# Fitting a helical minibinder to a Cip1-like domain

The target was a Cip1-like core domain-containing protein from the fungal group leotiomyceta. Its site, built from loops, strands and helices, presented acidic, basic and aromatic side chains.

Target sequence: MIAHTALALAALPLALGQVSEGFESGWDKTAWPTYAPDCSQGGSVSLDSTTAHSGKNSIRVNGAGGYCGHIFVGTTKVPSGDVYVRTWLKTSKAFTDSHVTFITMPDAAQGAKKHLRMGGQSRILMFNRESDDATLPDLSPQGIATSAPLPANSWQCVEYHLGPDGTLETWLNGKAVAGLTSKAGVANPNAAQWQRSSIKPKVSAIYFGWESYGGDTNTFWYDDIVVSSTRVGCT

Starting binder, 71 residues: SEEEDEEDEELLEIISELIEMLDEMLDEVEANSDGENAEENAAIAMEINMMIFELRALRQAVNLRLARRRR

Predicted starting complex, target first:
């Protein structure tokens, strides 16, 4: 036997343990279900061919305000150890002072039905821990200065790392964001709220979308989403 | 002032206790969601989650007010 199917398989890209989605074959709703717990009013998810980071398509999330205005789309295929989440995203509006969530993650370490959240507040990117409402960074003027806004109407690359030891580190367009960092051996003097607990996140899903606590509405586009056990990068 | 900080710390404790009570109620409602009362219990769970959501929004506002005052 001269033909080796195993050799052809060995030549394929080694995307082991990775989930990668660029929506170029459309939106597979089984692999990427919507998530809107309890209710959904005014929000929507659709494939959008009018804007993309790469290729022709992105996934568009229109979010409404209030609890029932939330809506997300995402995946439960999350590595069991280190988790890196990288997405390209575009927003129609800049963040305001209000707390909003654009990635929510069920987190068993916090207890049943509690989430780790990536979002915005005080006009900057921040993490929120649902169980005690801790933020990273602290939302003092000093802490706010260590994070960054998310520019509207342009594609941005956000990546973060959740380590099994409780490490959290974040990159915006490939540049580390000091305020969005909690890692052994790396000082963050603006992490007092985050340091109230030694909870080490154990996320079971990554959901991309919108939830607004202040009634804000927005549109988010996500493209080239990767959930991986290793660093992905923004290049 | 120090008096305002103490009042906000007490308010945070009260809000957190209310959220814990609602979480326990939610667990009970969801544990009894088998069979006959599933639709009614789902509606009650949604109402409890909406109350928790609003209490969390209040707790976040108090946390922010306290943080800004303590600079």

The binder's first helix faced target Lys113 and Lys114, while its second ran from target Asp38 past Tyr67 and Asp133 to Leu139. Each step mutated the working design, meaning the best one so far. All structures and binding effects here were computed, and experiments might show otherwise.

## Step 1. Position 57

Mutating alanine 57 to glycine was predicted to weaken binding greatly. Binder Ala57 had only grazed target Tyr213, yet the variant had no reliable placement on the target. So small a contact hardly explained the loss, although glycine's flexibility may have destabilized the helix. Alanine stayed.

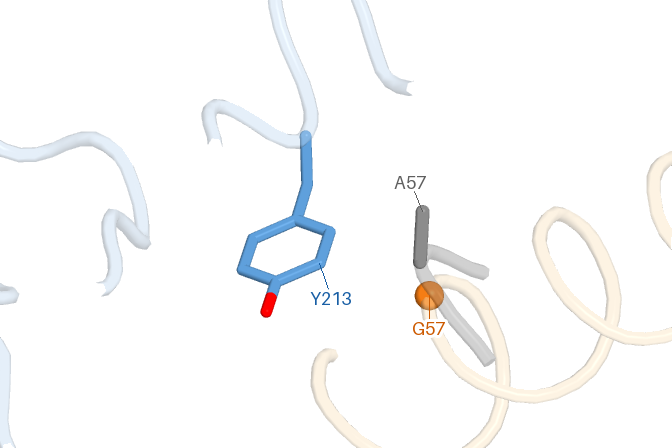
Binder alanine 57 to glycine beside target Tyr213, with the old side chain gray, the new one orange and target residues blue. In every panel, a dashed line is a polar contact in that particular model; the text counts only contacts that most of the models share.

## Step 2. Positions 53, 60 and 63

Together, phenylalanine 53 to tryptophan, glutamine 60 to leucine and asparagine 63 to histidine amounted to a large downgrade in modelled binding. Binder Phe53 had rested against target Gly66, Tyr67, Glu211 and Tyr213. Binder Gln60 had hydrogen-bonded to target His99 and Asp133, whereas binder Asn63 made only glancing contact. No convincing complex emerged, and the set was discarded. Tryptophan may have been too bulky, but its effect was not isolated.

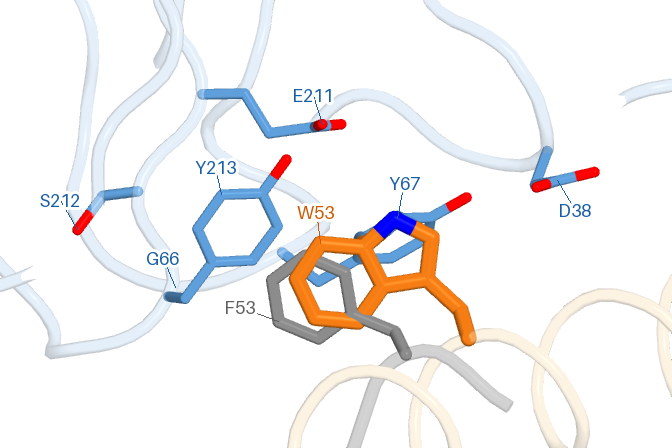
Binder phenylalanine 53 to tryptophan among target Asp38, Tyr67, Glu211 and Tyr213.

## Step 3. Positions 26, 53 and 60

The binder with leucine 26 to phenylalanine, phenylalanine 53 to tyrosine and glutamine 60 to methionine was a far weaker predicted hit than the working design. A ring replaced the leucine that had brushed target Lys113, a hydroxyl was added beside the target's tyrosines, and methionine lacked glutamine's hydrogen-bonding amide. With the binding arrangement uncertain, the cause remained open, and all three were dropped.

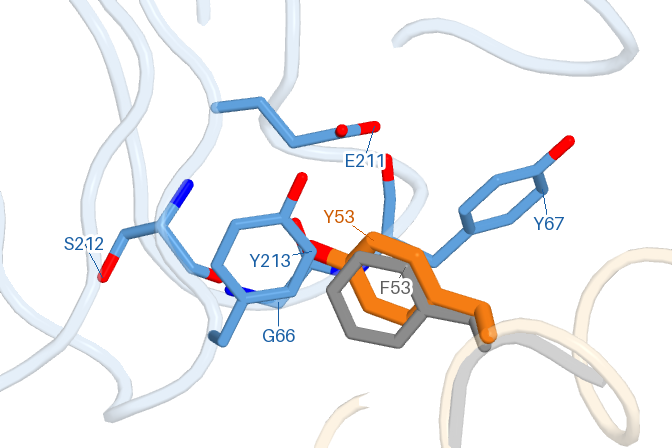
Binder phenylalanine 53 to tyrosine, overlaid on the earlier pose beside target Tyr67, Glu211 and Tyr213.

## Step 4. Position 30

Evaluating glutamate 30 to tyrosine suggested poorer predicted binding. Binder Glu30 had lain against target Lys113 and formed a salt bridge with it, whereas the variant could not be positioned with confidence. A neutral ring probably could not replace the attraction between opposite charges, and glutamate was kept.

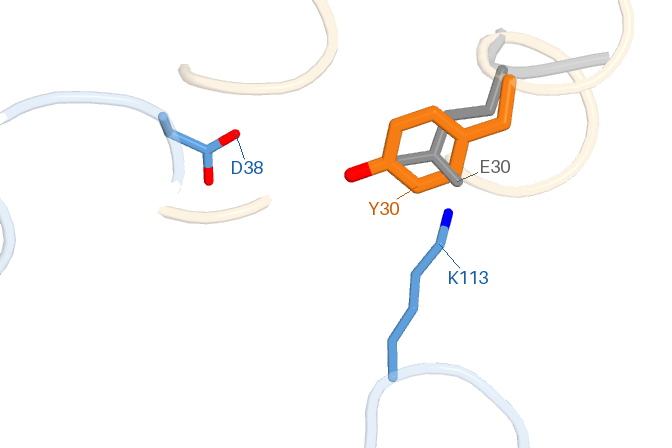
Binder glutamate 30 to tyrosine, overlaid on the earlier pose near target Asp38 and Lys113.

## Step 5. Positions 56, 59 and 60

Mutating arginine 56 to tyrosine, arginine 59 to phenylalanine and glutamine 60 to tyrosine was expected to weaken binding severely. All three original side chains had converged on target Asp133, the arginines through salt bridges and the glutamine through a hydrogen bond. The variant yielded no dependable pose and was rejected. Three bulky, uncharged rings plausibly made a poor match for this acidic patch.

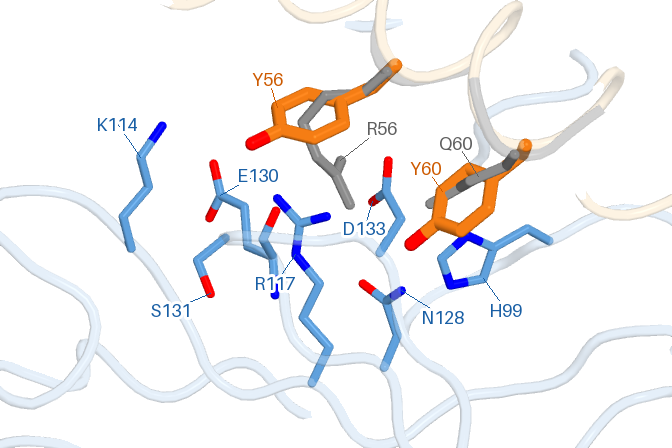
Binder arginine 56 and glutamine 60, each to tyrosine, overlaid on the earlier pose near target His99, Asn128, Glu130 and Asp133.

## Step 6. Position 46

Methionine 46 to serine was a downgrade in computed binding. Methionine had covered target Asp38 and Cys39, but serine merely skimmed target Cys68, and the binder shifted. Among the new contacts was a salt bridge from binder Glu9 to target Arg196. However, binder Asn49 lost its hold on target Asp38, and binder Glu30 gave up its bridge to target Lys113 while approaching that same negatively charged aspartate. A larger nonpolar side chain seemed to help seat the helix, and serine was not adopted.

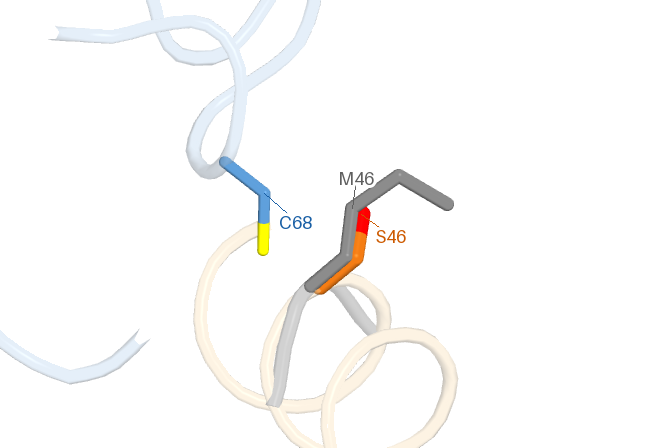
Binder methionine 46 to serine near target Cys68, with the old binder overlaid on the new pose.

## Step 7. Positions 26, 46 and 53

The binder with leucine 26 to aspartate, methionine 46 to leucine and phenylalanine 53 to histidine was a far stronger predicted hit than the working design. Binder Asp26 turned a marginal contact with target Lys113 into a salt bridge. Binder Leu46 preserved the packing against target Asp38 and Cys39, and the smaller ring of binder His53 still met target Tyr67 and Tyr213, though no longer Gly66 or Glu211. The added charge pair was a likely contributor, but this step alone could not divide the credit. All three mutations entered the working design.

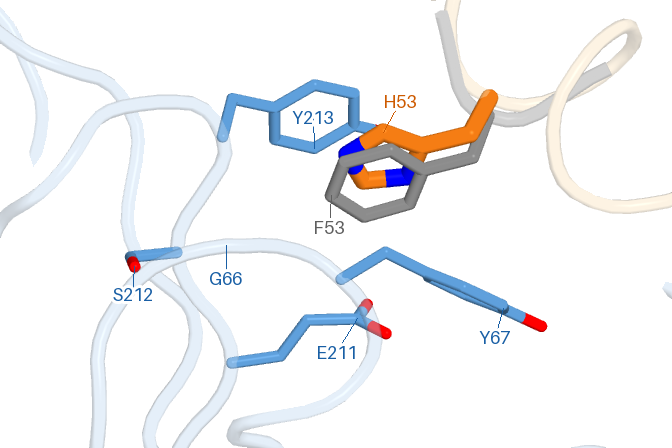
Binder phenylalanine 53 to histidine among target Gly66, Tyr67, Glu211 and Tyr213.

## Step 8. Position 26

Modelling aspartate 26 back to leucine suggested much poorer binding. The reversal removed the carboxylate paired with target Lys113 and left no trustworthy complex. Because binder Leu46 and His53 remained, this comparison isolated Asp26 as important in that background, probably through its salt bridge. Aspartate was retained.

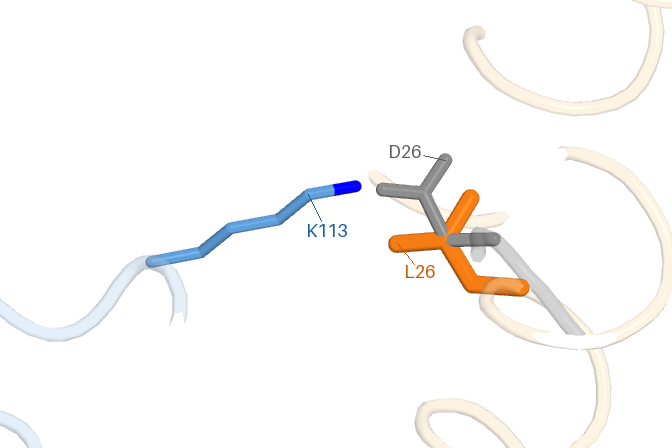
Binder aspartate 26 to leucine beside target Lys113.

## Step 9. Position 56

Arginine 56 to leucine was predicted to weaken binding sharply. Binder Arg56 had formed a salt bridge with target Asp133, hydrogen-bonded to target Asn128 and Tyr213, and leaned on target Glu130. With leucine, the binder's position became uncertain. Those polar contacts apparently outweighed any repulsion from nearby target Arg117, and arginine stayed.

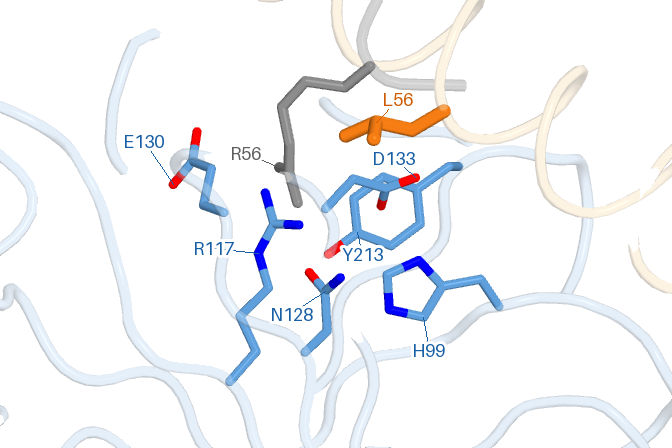
Binder arginine 56 to leucine among target Arg117, Asn128, Glu130, Asp133 and Tyr213.

## Step 10. Position 59

Arginine 59 to histidine represented a major downgrade in predicted binding. Binder Arg59 had paired with target Asp133 while hydrogen-bonding to the backbone of target Glu130 and Ser131. Histidine, shorter and mostly uncharged at neutral pH, probably could not span these partners. The variant lacked a credible pose and was set aside.

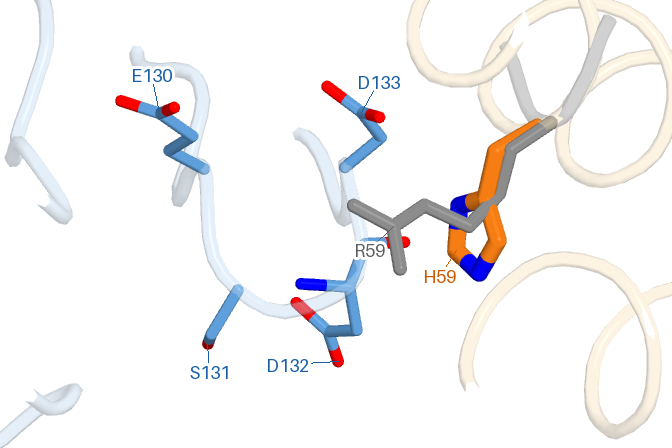
Binder arginine 59 to histidine, overlaid on the earlier pose beside target Glu130 through Asp133.

## Step 11. Positions 26, 53 and 67

With aspartate 26 to leucine, histidine 53 to glutamate and alanine 67 to leucine, the binder was a much weaker modelled hit than the working design. The mutations removed a charge partner of target Lys113, replaced the ring against target Tyr67 and Tyr213, and added bulk near target Leu139. No clear binding mode resulted, and none was kept. Since the first mutation had been very damaging alone, little could be concluded about the other two.

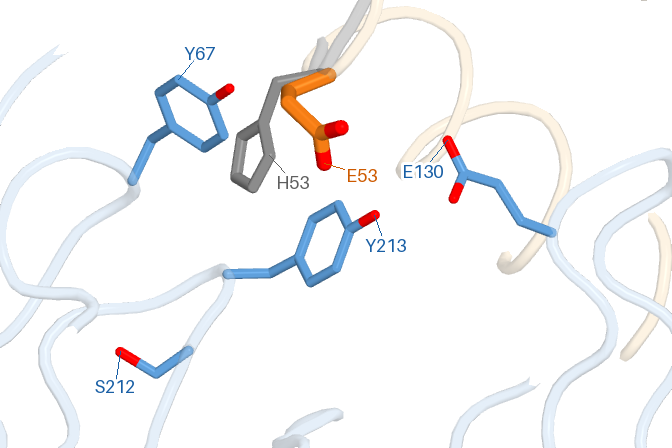
Binder histidine 53 to glutamate, overlaid on the earlier pose near target Tyr67, Glu130 and Tyr213.

## Step 12. Position 59

The calculation for arginine 59 to isoleucine pointed to far poorer binding. Isoleucine's side chain offered neither a charge for target Asp133 nor hydrogen bonds for the adjacent backbone, and the binder could not be reliably placed. Taken with the histidine result, this implied a need for arginine's reach and charged tip. The working design stood.

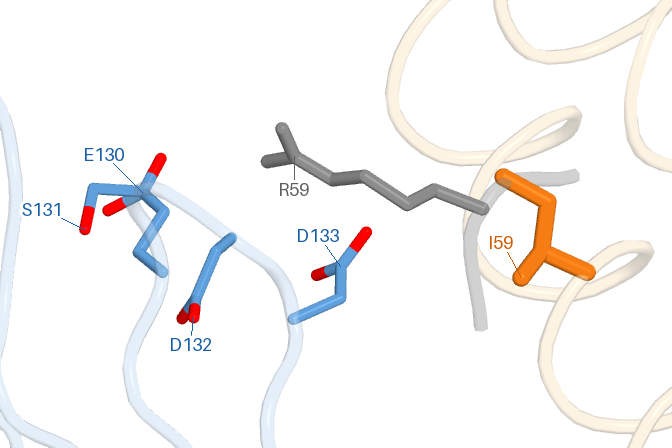
Binder arginine 59 to isoleucine beside target Glu130 through Asp133.

## Step 13. Positions 19, 27 and 63

Mutating isoleucine 19 to glutamine, aspartate 27 to glutamine and asparagine 63 to alanine was expected to weaken binding greatly. Binder Ile19 had scarcely reached target Lys114, but binder Asp27 had formed a salt bridge with target Lys113. In the working design, binder Asn63 also hydrogen-bonded to the backbone of target Asp132 and Asp133. Losing either polar interaction could have explained the poorly defined complex, and the set was abandoned.

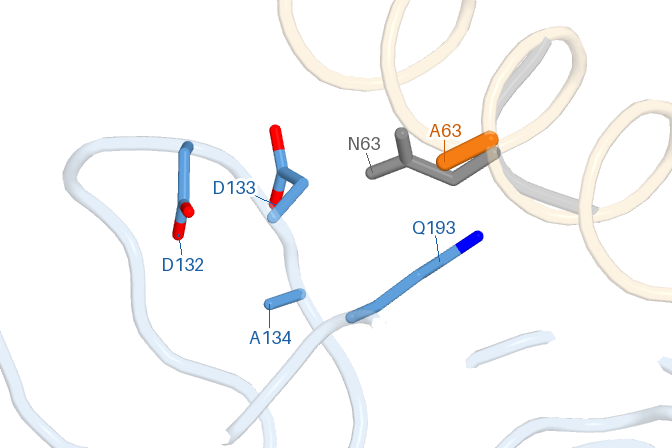
Binder asparagine 63 to alanine, overlaid on the earlier pose near target Asp132, Asp133 and Gln193.

## Step 14. Position 60

Glutamine 60 to isoleucine was an upgrade in predicted binding. Isoleucine surrendered the hydrogen bonds to target His99 and Asp133, but stayed packed against both and also reached target Tyr213. Elsewhere, binder His53 gained contact with target Glu211, while binder Asn49 lost its hydrogen bond to target Asp38. The added nonpolar packing may have been worth more than hydrogen bonds, which must compete with water. Leucine, methionine and tyrosine had been tried here only alongside other mutations, so those results had not excluded a hydrophobic residue. Ile60 joined the working design.

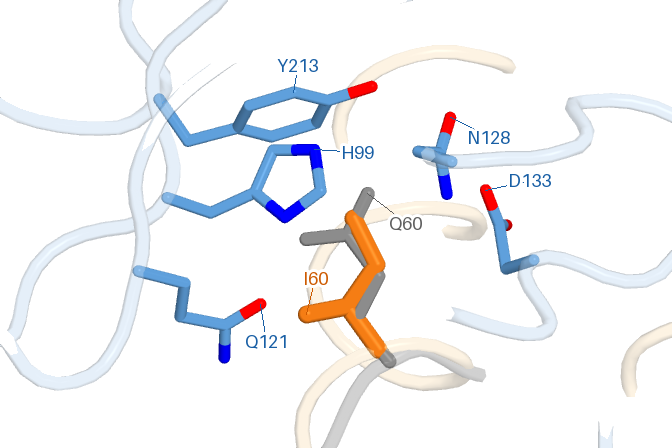
Binder glutamine 60 to isoleucine among target His99, Asp133 and Tyr213.

## Step 15. Position 64

The binder with leucine 64 to threonine was predicted to be a hit comparable to the working design. It exchanged packing against target Leu139 for a hydrogen bond to target Gln121, apparently an even trade. With no clear gain, leucine remained.

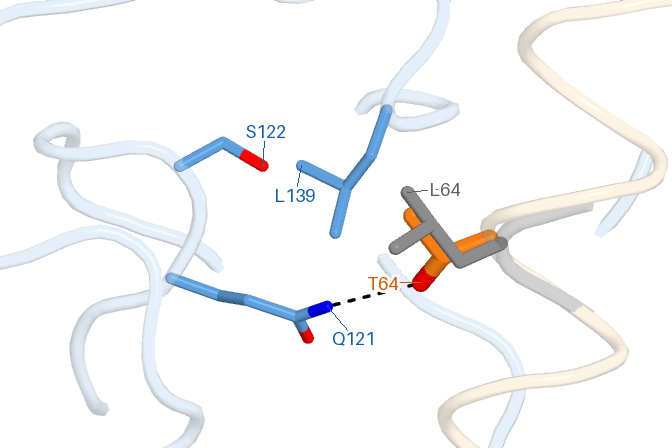
Binder leucine 64 to threonine near target Gln121, Ser122 and Leu139.

## The resulting design

The best design came from step 14, and its predicted binding was far better than the starting binder's, with a confidently modelled interface. It carried leucine 26 to aspartate, methionine 46 to leucine, phenylalanine 53 to histidine and glutamine 60 to isoleucine.

Final sequence: SEEEDEEDEELLEIISELIEMLDEMDDEVEANSDGENAEENAAIALEINMMIHELRALRIAVNLRLARRRR

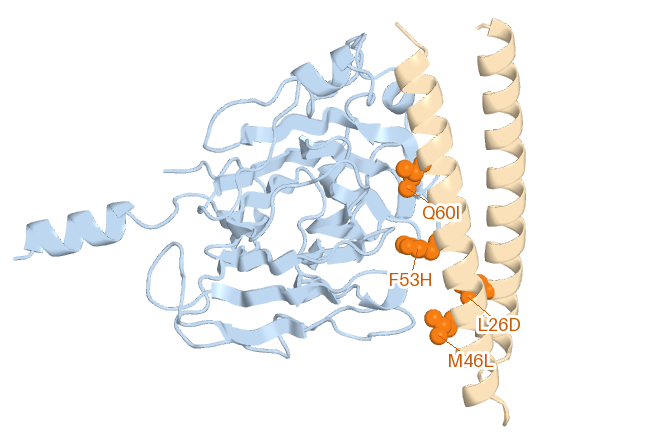
The final complex, with the target pale blue, the binder pale orange and side chains that differ from the start as orange spheres.

## What the target wanted from a binder

The predictions favored complementary charge in two places. On the binder's first helix, acidic Asp26, Asp27 and Glu30 gathered around target Lys113, and binder Asp23 paired with target Lys114. On the second, binder Arg56 and Arg59 engaged target Asp133 and hydrogen-bonded to its surroundings. Binder Asn63 added bonds to the target backbone, though it was never tested alone.

For packing, the favored binder had leucine at 46 against target Asp38 and Cys39, histidine at 53 against target Tyr67 and Tyr213, and isoleucine at 60 against target His99 and Tyr213. Of these, only the isoleucine's benefit was isolated. Binder position 64 accepted leucine or threonine.

The predictions argued against removing the binder's charges at 26, 30, 56 or 59, shrinking position 46 to serine, or placing glycine at 57. Larger rings at 53 also warranted caution, although they had appeared only in combination with other mutations.